Redesigning a helical minibinder against a bacterial pentapeptide repeat protein

The target is a bacterial pentapeptide repeat-containing protein, or possibly one domain of it. The site is a strip of loops running across successive repeats, with a mix of aromatic, polar and charged side chains.

Target sequence: MHRISVETLLAEYAQGRRDFSNVDLSQADLFECNLKGINLQGSNLNQAYLPYANLSEANLQDAQLQEADLNNANLQFANLSNADLQHASLSRSDLYYCKLVGTHLTYANCRSADFRYANLNFADLSHANLSNAQLAQAQLIKTKLFGCTLFRALLADLDHAETDITTIFPSGHHGSD

Starting binder, 75 residues: MKYIFRIKRILKSIREIIKEALEVVFLIKNAIENGDSKDEIEVLLDDLEGILEDLYDAVQKALNQKNKLKEEIKK

Backbone model:
Amino acid sequence: MHRISVETLLAEYAQGRRDFSNVDLSQADLFECNLKGINLQGSNLNQAYLPYANLSEANLQDAQLQEADLNNANLQFANLSNADLQHASLSRSDLYYCKLVGTHLTYANCRSADFRYANLNFADLSHANLSNAQLAQAQLIKTKLFGCTLFRALLADLDHAETDITTIFPSGHHGSD
Amino acid sequence: MKYIFRIKRILKSIREIIKEALEVVFLIKNAIENGDSKDEIEVLLDDLEGILEDLYDAVQKALNQKNKLKEEIKK
């Protein structure tokens, strides 16, 4: 996988390039970078530093984002389907209308994240922290929530999600099955 | 100067984290006053711990950016 420097990425993006699929940006310092609409499909962003980054409308399908810091990032309308976000930090991120189909979010910190209208169908949020997350109109069909906390999460529709006794529901009560 | 703007962004986040922490502290106070169960209070305490961990991380990020600003000024 070809490694690209942050300097080169930003210069080429400013010149109009949008296809950065299958590049190595692991551990890259992308704090508050404007990457709206970028194609990072299949790219390695493990441990990337992305607080406040604008990734709205980005294509992050199949991207590796393990342990990435996306706190306060703008991911509105982004496609993260089948991306690997295990252990990522997404506190206070904006995931409005985001596609998260089949996304791996185990052990992720999603405290106070905005998932309104997001599609989380088939995502694995086992052991994730969704406390105080906004979930109005989010789709949670077959979403794994084992060991997940949703304490004070707003407007979650969990009827079709997979929960068990280890799941903490928005009320603070544990699951029964 | 990019570091000063980064510090300002982080400080705005710290303000929001502190607001959330104070809200949860208020909920803990009410739970104790209402005689809520130990399990209910433990869930609130765990929630506060998560908020305080986010706060600690944000402060460390701000300090890191302040150190980078200090290095840049020495050039």

The structures were all computed rather than measured, and every verdict on binding is a prediction drawn from a modeled interface.

The binder started with two helices lying along the site. At one end, its R6, R9, I10 and S13 faced the target's aromatics F31 and Y52 and acids D29 and E32. Farther along, binder E20, D47 and D54 paired with target arginines R92, R111 and R152, while binder V43 and L44 rested on target F151. In each round, a script made replacements in the current lead, the best design so far, and the variant was compared with that lead. Replacements always refer to the binder, and their contact partners to the target.

Round 1. V43Q/G50T changed helix 2, where V43 sat against target F151 and G50 grazed R111. The pair was predicted to diminish binding and was dropped. Q43 reached I168 and G172 as well as F151, and T50 made only glancing contacts. However, binder E20 lost its salt bridge to R152, and binder D47 lost a backbone hydrogen bond to R111. The larger side chains may have shifted the helices, though neither could be singled out.

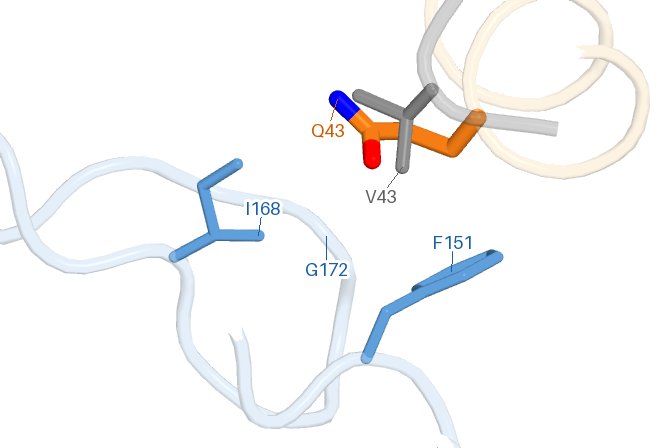
V43Q beside target F151, I168 and G172, with the old side chain in gray, the new one in orange and target residues in blue. Only one of the repeated predictions is pictured each time, with dashes for its possible hydrogen bonds; the text goes by what most predictions agree on, which may be fewer bonds.

Round 2. E16F/L27M/D54E involved both helices. On helix 1, E16 had no stable partner and L27 only brushed target R152. On helix 2, D54 hydrogen-bonded to S91 and N109 and formed a salt bridge with R92. This set was predicted to boost binding and became the current lead. F16 now lay against R92 and M27 against R152, while E54 kept S91 and R92 but released N109. Arginine offers a flat face and an aliphatic stem for packing, so covering these two may have helped. The gain came despite the same losses at binder E20 and D47 as in round 1, so those losses alone did not decide an outcome.

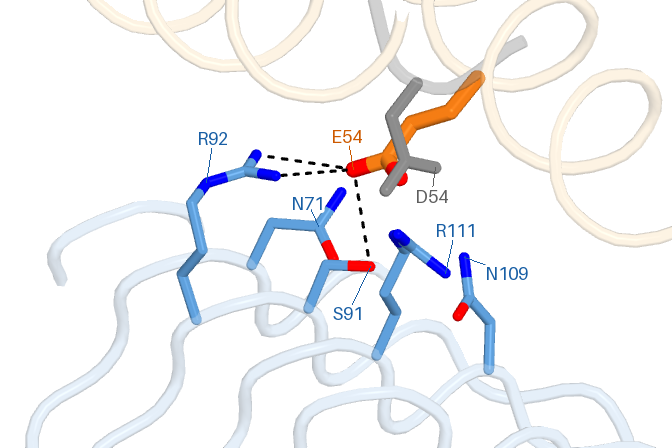
D54E with target N71, S91, R92, N109 and R111.

Round 3. R6F/V43T/K68H came next. R6 on helix 1 paired with target D29 and leaned on F31, V43 touched F151 and G172, and K68 on helix 2 skimmed D29. Predicted binding was greatly diminished, and the lead stood. The variant had no reliable placement, so its contacts could not be read. Removing positive charge near D29 was one possible cause, and the rigid bulk of F6 another.

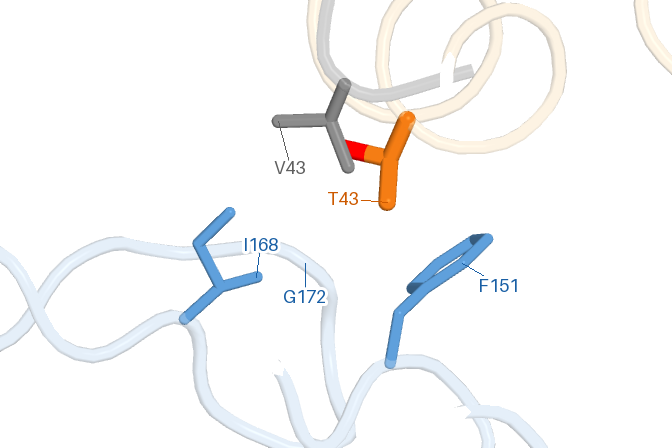
V43T with target F151, I168 and G172.

Round 4. S13Y/I17Q/E54H altered the middle of the interface: S13 hydrogen-bonded to target Y52, I17 packed against R92, and E54 held S91 and R92. The combination was predicted to diminish binding sharply and was discarded. No trustworthy complex emerged. Tyrosine may have been too large for the serine's space, and histidine could not supply the negative charge that R92 had paired with.

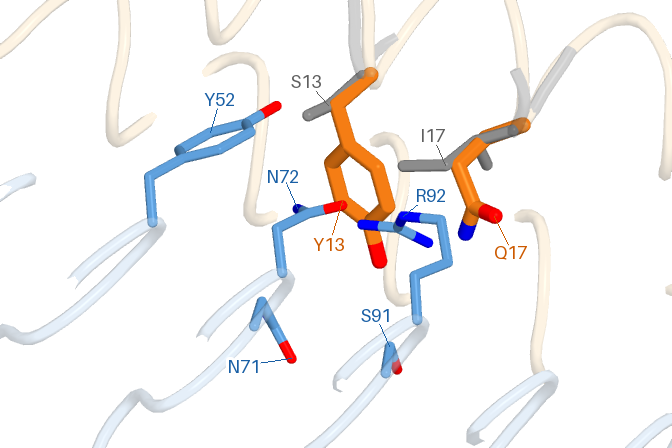
S13Y and I17Q, overlaid on the earlier design's pose, with target Y52, N71, N72, S91 and R92.

Round 5. I10K replaced a helix 1 residue that by then only grazed target Y49. This single change was predicted to diminish binding severely, so I10 stayed. The variant's placement was uncertain, and the loss of so light a contact did not explain the result. A charged group may have been poorly tolerated near the target's aromatics, or the isoleucine may have supported the binder's own fold.

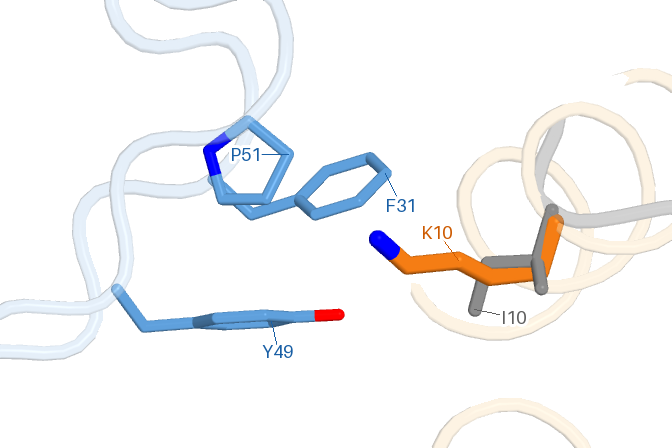
I10K, overlaid on the earlier design's pose, with target F31, Y49 and P51.

Round 6. L44I exchanged one isomer for another at a helix 2 position resting on target F151. It was predicted to boost binding and was carried forward. I44 still touched F151, and binder M27 joined it there. The E20 salt bridge to R152 and the D47 backbone hydrogen bond to R111 both returned. Moving the branch closer to the backbone probably let the helices settle better around the ring.

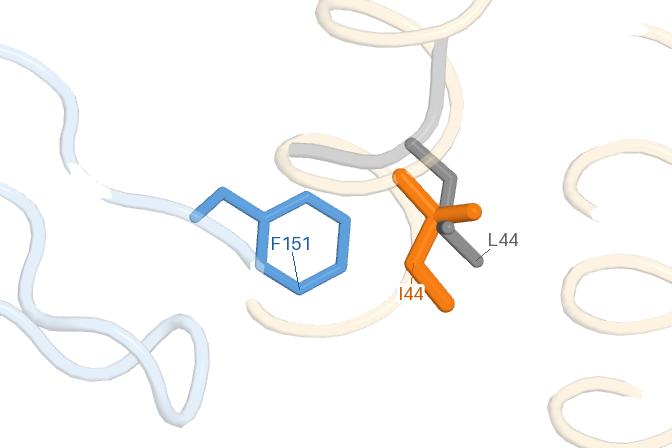
L44I with target F151.

Round 7. K2P/I17V/E20H fell entirely on helix 1. K2 brushed target D29, I17 lay on R92, and E20 bridged R111 and R152. A steep drop in predicted binding left the lead unchanged. With no dependable pose to inspect, the loss of an acid between two arginines was a plausible cause, though the shorter valine or the proline could also have contributed.

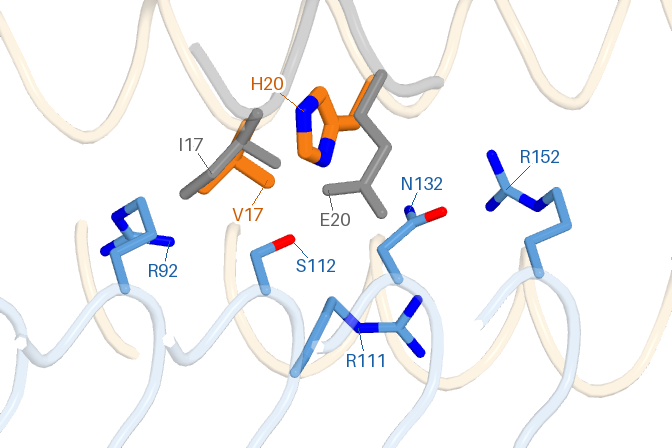
E20H and I17V with target R92, R111, S112, N132 and R152.

Round 8. V43I/E54R/Q65R changed helix 2. V43 contacted target F151, I168 and G172, E54 held S91 and R92, and Q65 was just within reach of Y49. The set was predicted to diminish binding heavily and was rejected. The model could not place the binder with confidence. Charge reversal at 54 was the natural suspect, since it would put an arginine beside the target's R92 and R111.

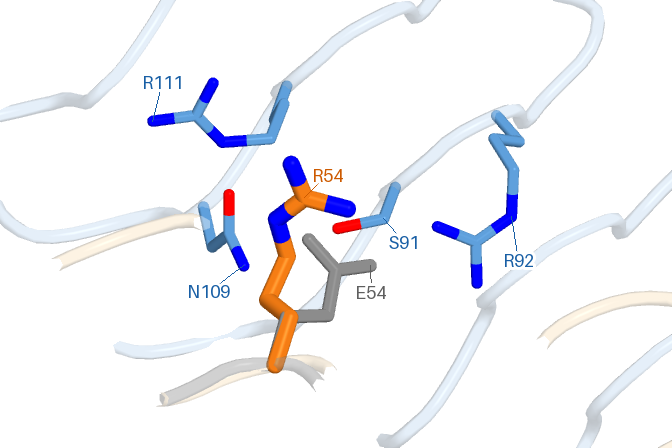
E54R, overlaid on the earlier design's pose, with target S91, R92, N109 and R111.

Round 9. I17E/I51Q made two nonpolar residues polar: I17 on helix 1, against target R92, and I51 on helix 2, against R111. Predicted binding was strongly diminished, and both isoleucines were retained. E17 did form a salt bridge with R92, and binder E54 gained contacts with N109 and R111. But Q51 hardly reached R111, binder E20 lost its bridge to that arginine, and binder S13 lost its hydrogen bonds to Y52 and N72. The new charge pair apparently could not make up for the weaker packing and broken bonds.

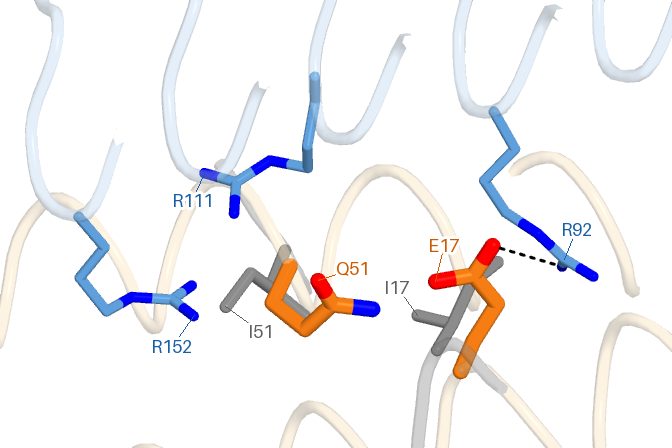
I17E and I51Q with target R92, R111 and R152.

Round 10. F5Y/S13V/V43I followed. F5 on helix 1 had no lasting target contact, S13 hydrogen-bonded to Y52 and N72, and V43 sat on F151, I168 and G172. These replacements were predicted to diminish binding and were not kept. Y5 gained a hydrogen bond to E32 and I43 kept the valine's partners, but V13 only brushed its neighbors. Binder R9 also lost its backbone hydrogen bond to Y52, and I17 came off R92. The missing hydroxyl at 13 seemed the likeliest cause, although it was not tested alone.

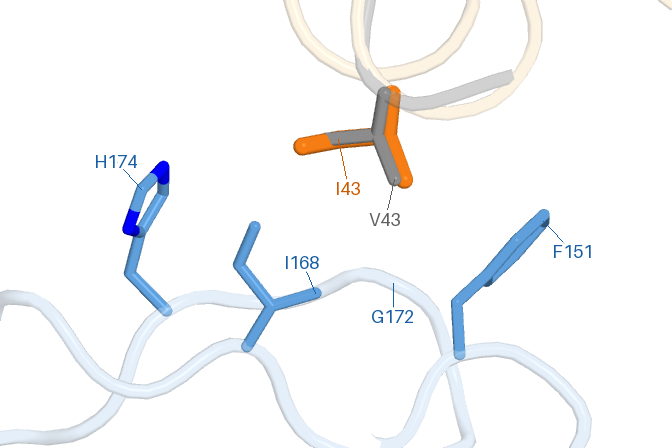
V43I with target F151, I168, G172 and H174.

Round 11. I17A trimmed the helix 1 side chain that packed against target R92. The change was predicted to diminish binding, so the lead remained. Alanine made no consistent target contact. As the only replacement, it gave direct evidence that position 17 mattered, probably by providing enough nonpolar bulk to reach the arginine.

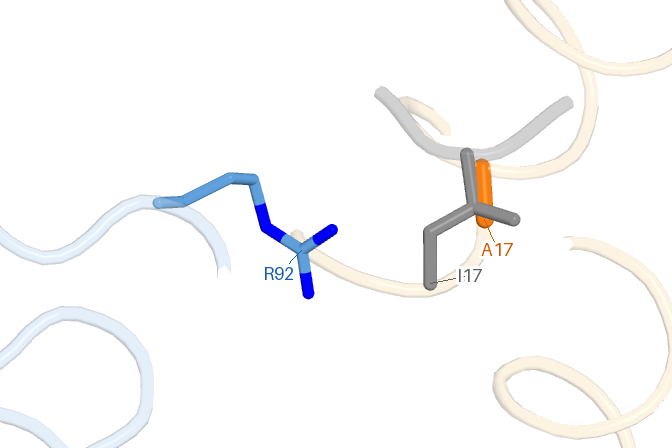
I17A with target R92.

Round 12. F16H/E20R/E54F changed residues facing the target's arginines. F16 lay on R92, E20 paired with R111 and R152, and E54 bound S91 and R92. Predicted binding fell a long way, and the variant was set aside. It had no convincing pose. Removing two acids and adding a positive charge probably made the binder a poor match for this basic patch.

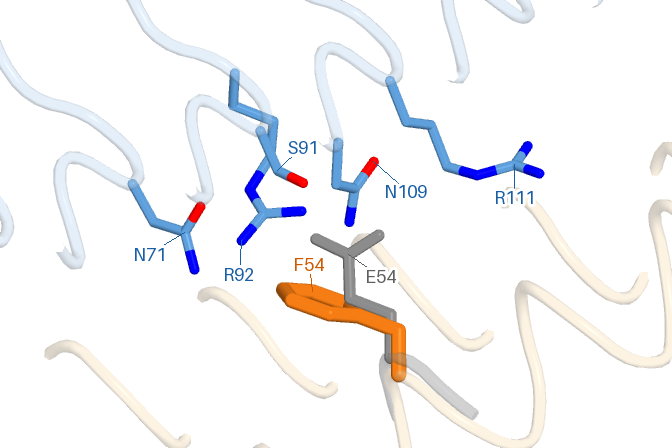
E54F, overlaid on the earlier design's pose, with target N71, S91, R92, N109 and R111.

Round 13. F16L/M27L/D47H altered F16, on target R92, and M27, on F151 and R152. It also removed helix 2's D47, which formed salt bridges with R111 and R152, a backbone hydrogen bond with R111 and a hydrogen bond with S131, and touched F151. The trio was predicted to diminish binding greatly and went no further. H47 kept only F151, L27 kept only R152, and L16 scarcely met R92. Other contacts rearranged, with binder E20 trading R152 for R92 and I17 losing its packing. Losing the D47 network was probably the main cost, though it was not isolated.

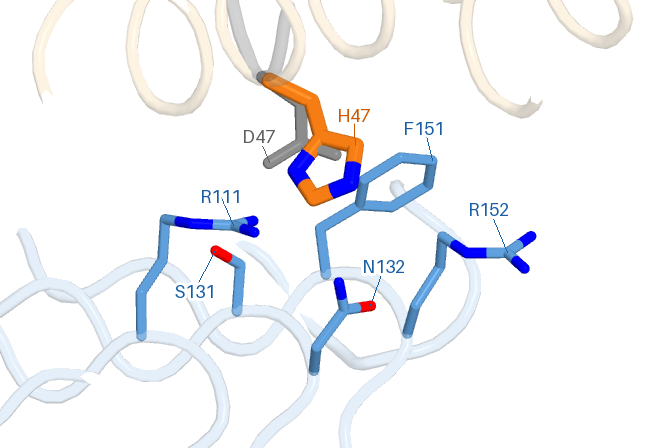
D47H with target R111, S131, N132, F151 and R152.

Round 14. R6S/E20D shortened two helix 1 residues. R6 paired with target D29 and packed on F31, while E20 bridged R111 and R152. The pair was predicted to boost binding and became the current lead. S6 hydrogen-bonded to E32, and D20 kept only R152. Binder R9 lost its backbone hydrogen bond to Y52, but binder I10 now packed on Y52, V24 met R152, and E54 reached N109. Shorter side chains may have let helix 1 sit closer, outweighing the lost salt bridges, though the credit could not be divided between them.

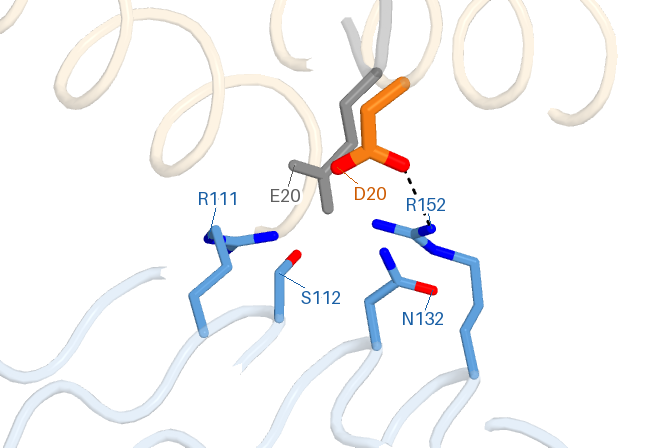
E20D with target R111, S112, N132 and R152.

Round 15. N30D/E40L lay at the edge of the interface. N30 on helix 1 had no regular partner, and E40 on helix 2 touched target H173. Predicted binding was essentially unchanged, and the lead was kept. D30 found no partner either, L40 contacted G172 instead of H173, and binder S13 lost its bond to N72. These peripheral positions seemed fairly tolerant.

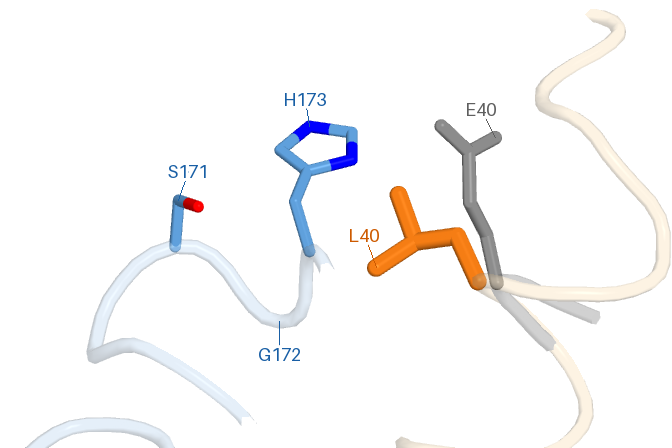
E40L with target S171, G172 and H173.

Round 16. S13T/M27L/V43T made modest changes to S13, bonded to target Y52 and N72, M27, on F151 and R152, and V43, on F151 and I168. Binding was predicted to stay about level, so none was adopted. T13 kept the Y52 hydrogen bond and packed against R92, L27 made only faint contacts, and T43 retained F151. Keeping a hydroxyl at 13 may explain why this set fared better than round 10's. The result also suggested that V43T and M27L were not the main problems in rounds 3 and 13.

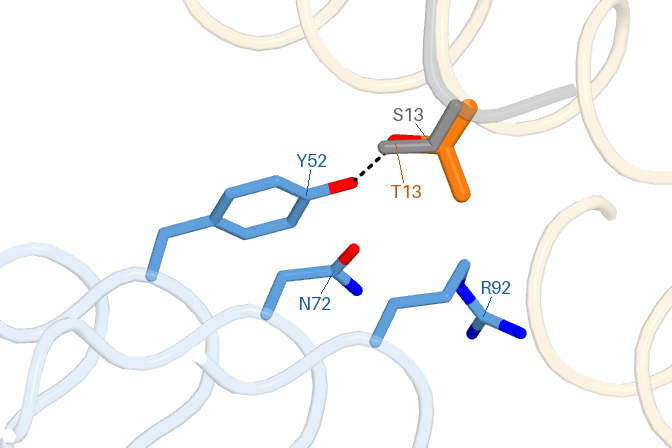
S13T with target Y52, N72 and R92.

The best design overall came from round 14 and carried R6S/E16F/E20D/L27M/L44I/D54E. It was predicted to bind far better than the starting binder, with a confidently modeled interface.

Final binder: MKYIFSIKRILKSIRFIIKDALEVVFMIKNAIENGDSKDEIEVILDDLEGILEELYDAVQKALNQKNKLKEEIKK

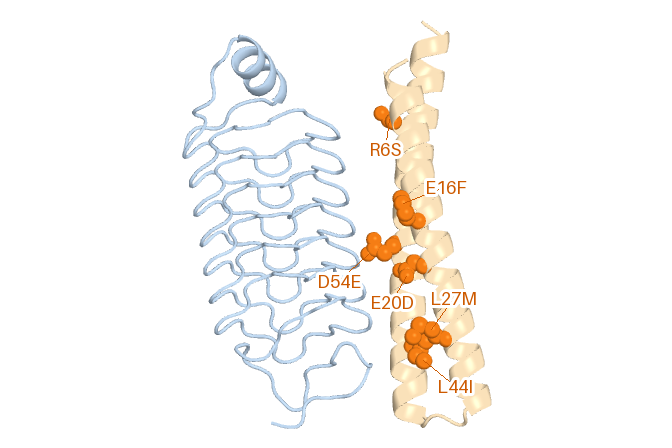
The whole final complex, with the target in pale blue, the binder in pale orange and side chains that differ from the start as orange spheres.

The predictions favor a binder that meets target R92, R111 and R152 with both charge and packing. That means acids at binder positions 20, 47 and 54, with aspartate, aspartate and glutamate in the best design, alongside nonpolar I17, V24, M27 and I51. Binder F16 arrived in a favorable set, but its R92 contact was not evident in the final model. Around target F151, the predictions favor compact side chains at binder 43 and 44, with isoleucine preferred to leucine at 44.

Near target Y52, the favored residues are a small hydroxyl-bearing one at binder 13 and isoleucine at 10. In the final model, binder S6 and R9 also engaged target E32, and binder K61 paired with target D69 while packing on Y49 and P51.

The predictions argue against lysine at binder 10, alanine at 17, making 17 and 51 polar together, and putting basic or aromatic residues in place of the three acids, although that last lesson rests on combined replacements. An extra salt bridge was no guarantee of better predicted binding, and all three gains came with new packing contacts.